# A minibinder against D,D-heptose 1,7-bisphosphate phosphatase

The target is D,D-heptose 1,7-bisphosphate phosphatase from Candidatus Woesearchaeota, and the binder has 73 residues. All structures and binding outcomes here are computed, not measured.

Target sequence: MSKAIFLDRDGVINQEVQFVARPEEFHVLDNSILALKLLMGTDYKLIIITNQSGMGYGYYSEEDYQAVTNKMVKIFAEEGIVIDAIYHCPHRYEEKCDCRKPGTGMLDKAKKEFGIDYERSWFVGDKTSDIKAGENIGVKTILVLTGAGGKDGRYDVKPDFVAADFLEAVHFITTPK

Starting design: QKFTEEDEVAIYIVLDLLEQTNGDYSKEFNEIMKGLEEGKDKEKLKKEYEKLQKKAPKMFEKEFDKVYERVFQ

In silico complex, binder last:
């Protein structure tokens, strides 16, 4: 069974701005590149789990989302970074999907696809919906203070660690306890 | 104030949209909704909401208006 780090995209990997709907709006955080490069030396599966409700509400298309994703993957390839999987939820609220965080549908798919051992795995996110999703599947959770920094305030959560950014989260994950 | 199921749907849609933006709008919106639910001063909360509507992203105007009509009439 594999250990994983589940990651939110916006606010963890890249700067959170008004909808990241086009490639020119996508800016990877310097410390997140460093964090991902450190993870390349480990056996963690790296799995991005991202809510993209703006698609369901019609603010941007699947083509727009794919263009941003292609830019991200290109930036990562230039830095020697490989992501094992990227899952997104494109639905609006009233569609009642199983995938939008804090729902676990994307995480359930990843567990099945990669044989994930949740006891050895982490969820790193900037929103309380991320931490709640991690709590719902029983992985360890880290709230980062980049992006929303937990200020979304939607869910009552108890992250296992609070980090200034993704780099500090990775240092915490990879330091022997 | 109790929220109906339809009120909650309208509220959740705004929260979903605000989660994808940069700013403090999500916290401010959520505090107003919690205040209504807890029975705090509705006229004060209405004025706070109207101020939020003016500064929130214009692209969400329809969704903000729907919540306003449902919870403040």
């Amino acid at each position: 069974m594999s250990k994983a780090i589940f990651l939110d995209r916006d606010g963890v990997i890249n700067q959170e701005v008004q909808f990241v709907a086009r490639p020119e709006e996508f800016h990877v955080l310097d410390n997140s590149i460093l964090a991902l490069k450190l993870l390349m030396g480990t056996d963690y599966k790296l799995i991005i789990i991202t809510n993209q409700s703006g698609m369901g509400y019609g603010y941007y298309s699947e083509e727009d989302y794919q263009a941003v994703t292609n830019k991200m993957v290109k930036i990562f390839a230039e830095e020697g970074i490989v992501i094992d999987a990227i899952y997104h939820c494109p639905h609006r609220y009233e569609e009642k999907c199983d995938c939008r965080k804090p729902g676990t549908g994307m995480l359930d798919k990843a567990k099945k696809e990669f044989g994930i051992d949740y006891e050895r795995s982490w969820f790193v996110g900037d929103k309380t919906s991320d931490i709640k999703a991690g709590e719902n599947i029983g992985v360890k959770t880290i709230l980062v203070l980049t992006g929303a920094g937990g200020k979304d305030g939607r869910y009552d959560v108890k992250p296992d660690f609070v980090a200034a950014d993704f780099l500090e989260a990775v240092h915490f994950i990879t330091t022997p306890k | 104030q109790k929220f109906t199921e339809e009120d909650e749907v309208a509220i959740y849609i705004v929260l979903d949209l605000l989660e994808q933006t940069n700013g403090d709008y999500s916290k401010e919106f959520n505090e107003i909704m919690k205040g209504l639910e807890e029975g705090k001063d509705k006229e004060k909360l209405k004025k706070e909401y109207e101020k939020l509507q003016k500064k929130a992203p214009k692209m969400f105007e329809k969704e903000f208006d729907k919540v306003y009509e449902r919870v403040f009439q």

The binder lays its first helix across a site made largely of loops. Its Asp16 forms salt bridges with target Arg100 and Arg154, its Glu19 also pairs with Arg154, and its Gln20 lies against target Phe19, Gln52 and Ser53. Binder Val9, Tyr12, Ile13 and Leu17 meet a set of target tyrosines, Tyr57, Tyr59 and Tyr93. From a later loop, binder Met59 and Phe60 cover target Phe19 and Tyr59.

## Round 1: p.Ile13Tyr/p.Glu19Gln

For this variant, the interface is predicted to bind far worse. Beforehand, binder Ile13 rests on target Tyr57, while binder Glu19 lies against Lys127 and pairs with Arg154. The variant has no reliable placement, so its contacts are unknown. Lost charge and added bulk are both possible causes.

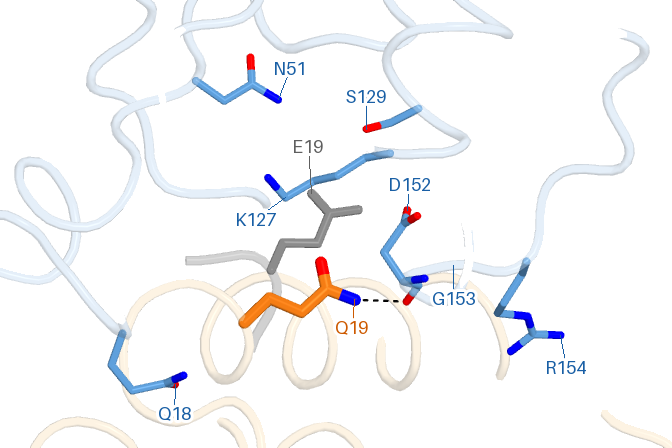
Binder p.Glu19Gln near target Lys127, Asp152 and Arg154, with the old side chain gray, the new one orange and target residues blue. The close-ups each come from a single predicted structure, whose polar contacts are dashed; the text follows the consensus of the predictions, so the two can differ.

## Round 2: p.Tyr12Ile/p.Glu19His

The interface after these substitutions is expected to be much less stable, and no dependable complex emerges. Isoleucine removes the binder ring that touches target Tyr93 and Arg154. Histidine cannot supply glutamate's negative charge to that arginine, though the two effects are inseparable.

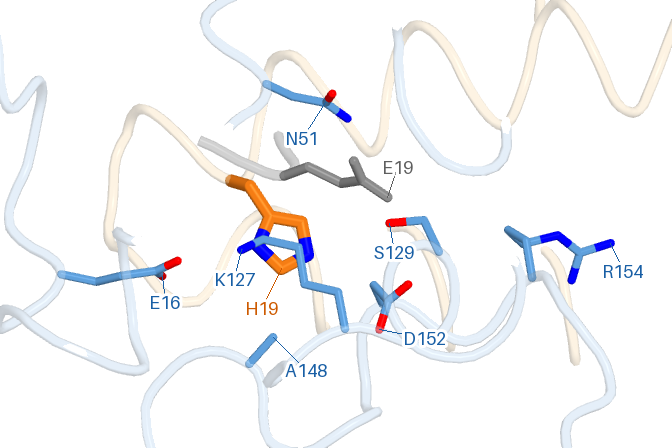
Binder p.Glu19His near target Lys127, Ser129 and Arg154.

## Round 3: p.Glu19Ile/p.Thr21Arg

This pair is classed as strongly affinity-reducing in the prediction, with the binder's position unresolved. Isoleucine puts hydrocarbon where an acid meets target Arg154. Arginine adds length and charge where binder Thr21 only grazes target Glu16, Val17 and Gln18. Either could be responsible.

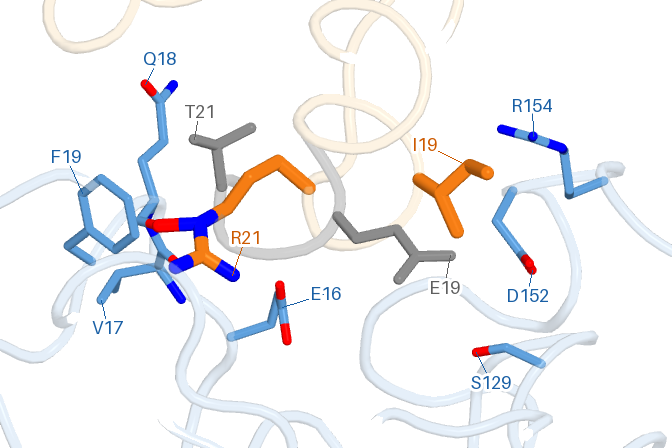
Binder p.Glu19Ile/p.Thr21Arg near target Glu16, Gln18 and Arg154.

## Round 4: p.Asn22Ser

In this variant, modelled recognition of the target is better, and it becomes the running best. Binder Asn22, in the turn after the first helix, sits against target Glu16, whereas serine merely brushes Glu16 and Ala148. No new bond explains the gain, but a smaller side chain may fit the turn more easily.

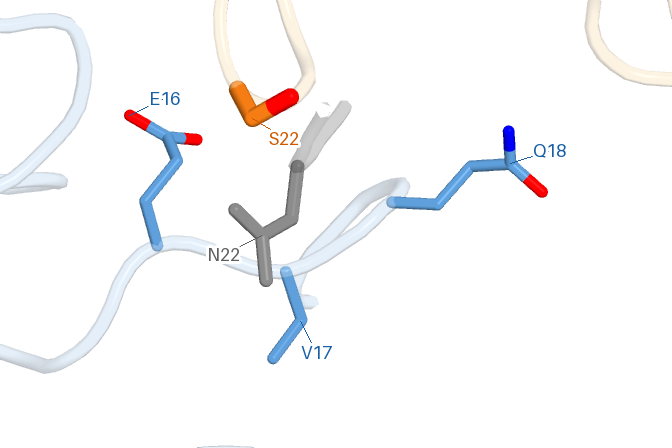
Binder p.Asn22Ser beside target Glu16, Val17 and Gln18.

## Round 5: p.Asp16Trp

Carrying this substitution, the binder is predicted to fall far behind the running best. Its Asp16 bridges target Arg100 and Arg154 and hydrogen-bonds to Tyr57; with tryptophan, no trustworthy arrangement is found. This lone change suggests that the arginines favor a compact acid over a large neutral ring.

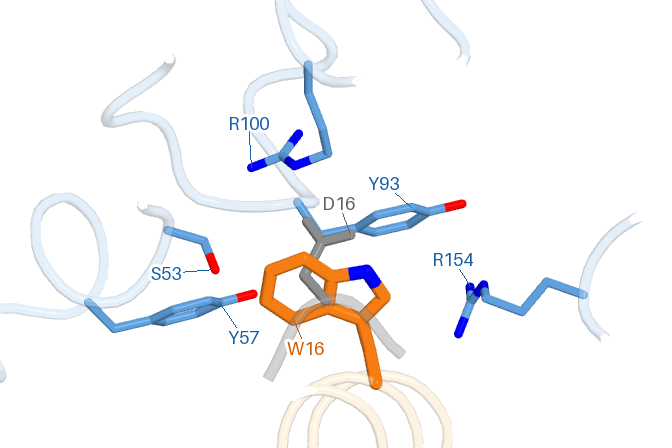
Binder p.Asp16Trp among target Tyr57, Arg100 and Arg154.

## Round 6: p.Leu17Phe/p.Lys34Leu

Computed binding is far worse for this pair, and the docking is uncertain. Binder Leu17 nestles against target Tyr57 and Tyr59, where a rigid ring may fit poorly. Binder Lys34, in the second helix, has no lasting target contact, but its replacement could act indirectly.

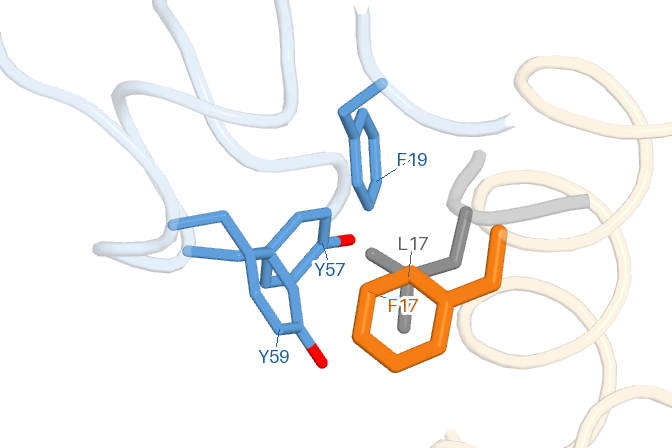
Binder p.Leu17Phe near target Phe19, Tyr57 and Tyr59.

## Round 7: p.Leu17Tyr/p.Glu19Arg

The modelled interface is much less stable, with no credible binding geometry. Another ring replaces the binder leucine beside target Tyr57 and Tyr59. In the running best, binder Glu19 hydrogen-bonds to target Ser129 and pairs with Arg154. Arginine might suit the nearby target Asp152, but would plausibly repel Lys127 and Arg154.

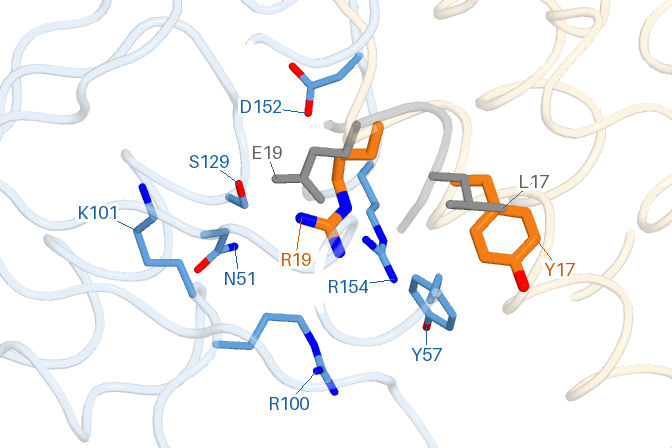
Binder p.Leu17Tyr/p.Glu19Arg, laid onto the earlier design's pose, near target Tyr57, Ser129 and Arg154.

## Round 8: p.Lys34Glu/p.Phe60Leu

The prediction marks this pair as sharply affinity-reducing and cannot place the binder securely. Binder Phe60 covers target Phe19 and Tyr59, and leucine offers those rings less flat surface. The charge reversal at binder position 34, away from the contacts, may also contribute.

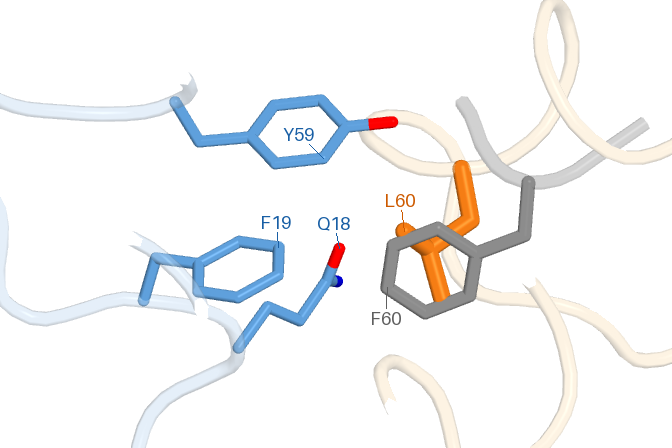
Binder p.Phe60Leu near target Gln18, Phe19 and Tyr59.

## Round 9: p.Thr21His/p.Lys27Asn

Predicted recognition is poorer in this variant. Binder His21 touches target Gln18 as threonine does, and binder Asn27 keeps lysine's backbone hydrogen bond to target Asp152. Contacts from binder position 27 to target Gly153 and from binder Met59 to target Gln18 disappear, but these small losses do not clearly explain the result.

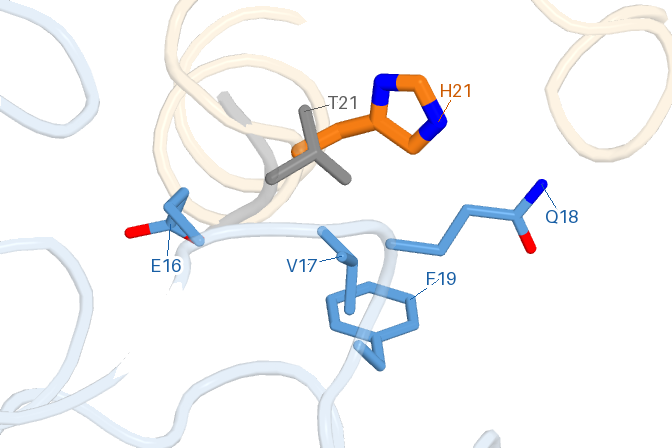
Binder p.Thr21His beside target Val17, Gln18 and Phe19.

## Round 10: p.Tyr12Asn/p.Ile13Val

This binder is expected to outperform the running best, and replaces it. Its Asn12 retains tyrosine's contact with target Tyr93 and adds a hydrogen bond to Arg154, plausibly a useful one. Its Val13 stays on target Tyr57 but gives up Glu94.

Binder Asp16 now leans on target Tyr93 instead of Tyr57, and binder Glu19 no longer crowds the like-charged target Asp152. Neither substitution can take sole credit.

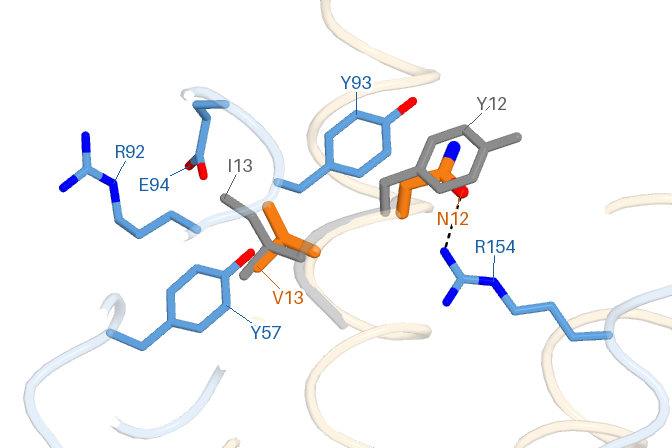
Binder p.Tyr12Asn/p.Ile13Val near target Tyr57, Tyr93 and Arg154.

## Round 11: p.Gln20Glu/p.Lys27Gly

The interface is predicted to bind better, and both substitutions carry forward. Binder Gln20 touches target Phe19 and Gln52 and hydrogen-bonds to the Asn51 backbone. Glutamate instead lies along target Asn51, Gln52 and Ser53, bonds to the backbone and side chain of Ser53, and pairs with Arg100. This may echo how a phosphatase holds an anionic substrate.

Binder Glu19 also gains a salt bridge to target Arg100, and binder Thr21 reaches target Phe19. Binder Gly27 loses the backbone bond to target Asp152, so the new acid seems the likelier contributor.

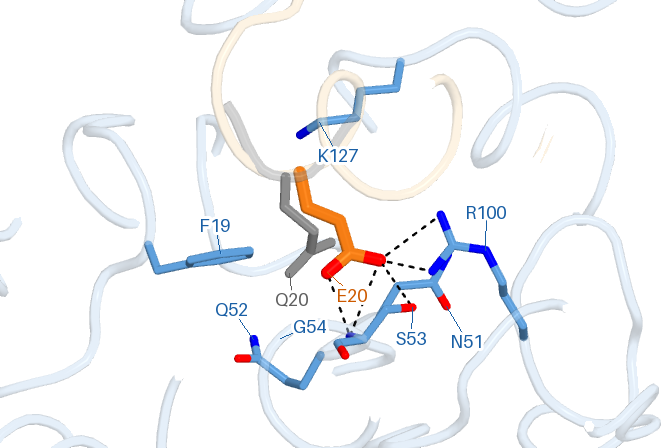
Binder p.Gln20Glu among target Asn51, Gln52, Ser53 and Arg100.

## Round 12: p.Val13Phe/p.Leu15Phe

The computed interface is less stable after these substitutions. Binder Phe13 extends from target Tyr57 to Tyr59, and binder Phe15 keeps leucine's contact with target Arg154. Binder Glu5 even gains a salt bridge to target Lys96. However, binder Asp16 loses target Tyr93 and its bridge to Arg154, and binder Leu17 leaves Tyr57. The added bulk appears to displace more valuable interactions.

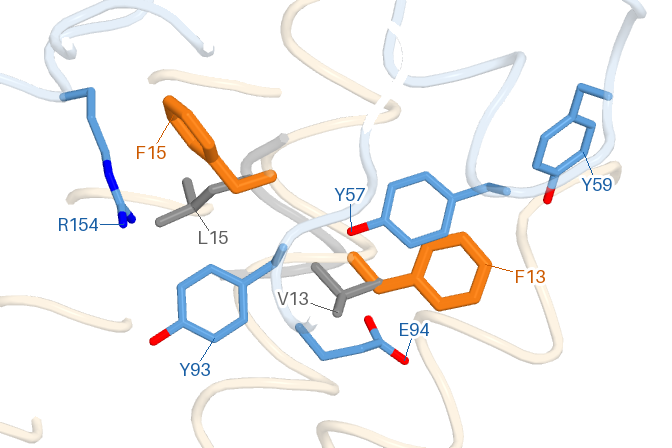
Binder p.Val13Phe/p.Leu15Phe near target Tyr57, Tyr59 and Arg154.

## Round 13: p.Glu20Gly

This substitution is classed as reducing predicted affinity. Glycine forfeits the bonds to target Ser53 and Arg100, making only a backbone hydrogen bond to target Phe19, which binder Thr21 no longer touches. The single change supports a role for the glutamate side chain, although glycine may also loosen the helix.

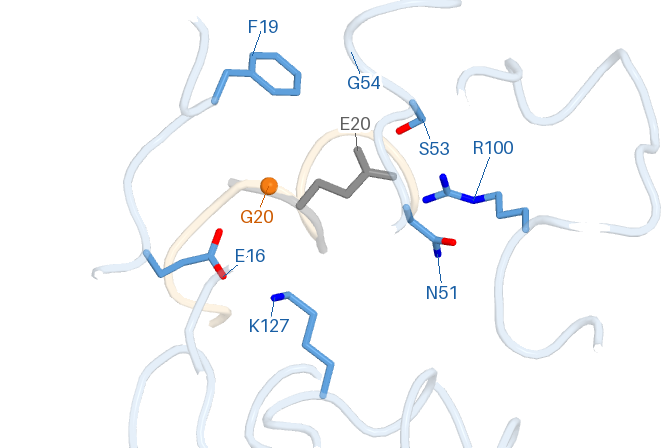
Binder p.Glu20Gly near target Phe19, Ser53 and Arg100.

## Round 14: p.Asp24Glu/p.Ser26Ala

Modelled recognition is better, making this the running best. Binder position 24 still only skims target Lys151, and position 26 still rests on target Asp152. The new contact is a backbone hydrogen bond from binder Gly23 to that aspartate. Both incoming residues favor helices and may settle the start of the second helix.

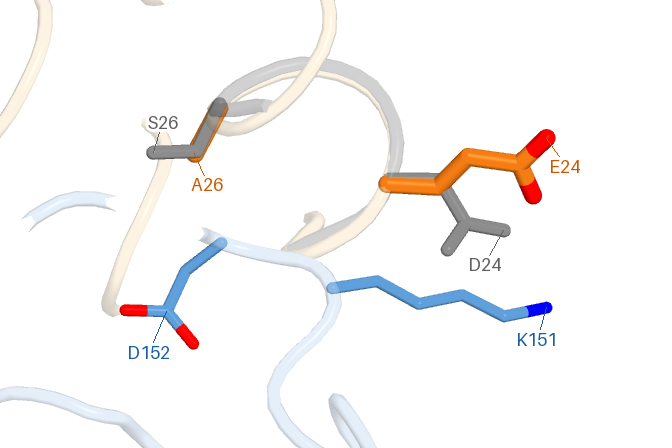
Binder p.Asp24Glu/p.Ser26Ala beside target Lys151 and Asp152.

## Round 15: p.Leu17Ala/p.Phe60Trp

With this pair, the binder is predicted to underperform the running best. Its Ala17 loses leucine's contacts with target Tyr57 and Tyr59, while its Trp60 covers target Phe19 and Tyr59 as phenylalanine does. The vacated hydrophobic contact is the likelier cause, though it is not isolated.

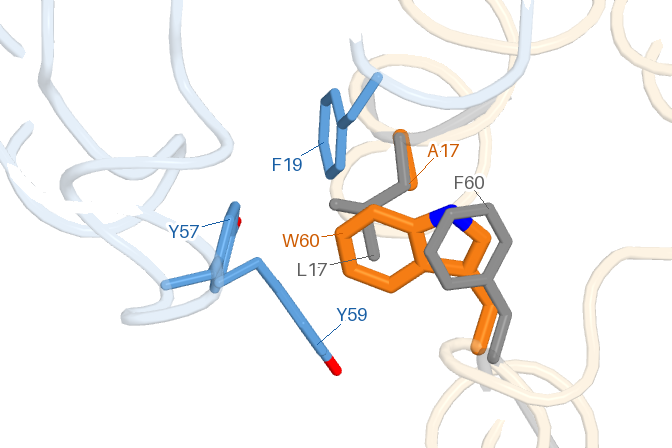
Binder p.Leu17Ala/p.Phe60Trp near target Phe19, Tyr57 and Tyr59.

## The final design

The overall best comes from round 14 and carries p.Tyr12Asn/p.Ile13Val/p.Gln20Glu/p.Asn22Ser/p.Asp24Glu/p.Ser26Ala/p.Lys27Gly. It is predicted to bind far better than the start, with a confidently modelled interface.

Final sequence: QKFTEEDEVAINVVLDLLEETSGEYAGEFNEIMKGLEEGKDKEKLKKEYEKLQKKAPKMFEKEFDKVYERVFQ

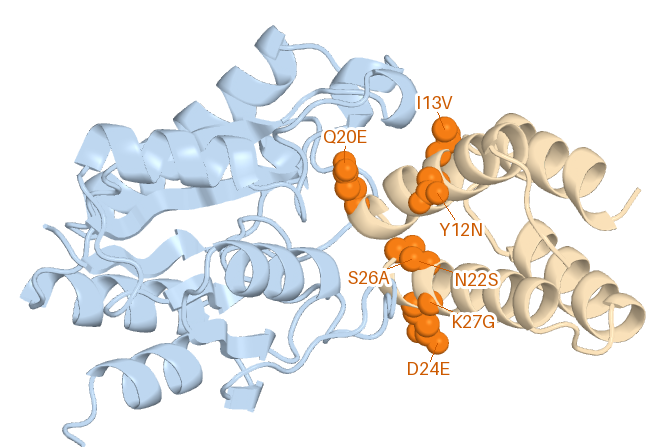
The final complex, with the target pale blue, the binder pale orange and side chains that differ from the start as orange spheres.

## What this target wants from a binder

The predictions favor acids at binder positions 16, 19 and 20, facing target Arg100, Arg154, Lys127 and the hydroxyls of Ser53 and Ser129. Single substitutions support Asp16 and Glu20, while the evidence for Glu19 comes from paired changes. A small polar residue at binder position 12 can also engage Arg154.

The target's aromatic surface appears to suit modest aliphatic side chains at binder positions 13 and 17, with methionine at 59 and phenylalanine at 60. Serine at binder position 22 is favored, as is Glu24 together with Ala26, where the backbone meets target Asp152.

The predictions argue against removing the acids, shrinking binder positions 17 or 60, and introducing rings at 13, 15 or 17, though most of these warnings rest on paired substitutions.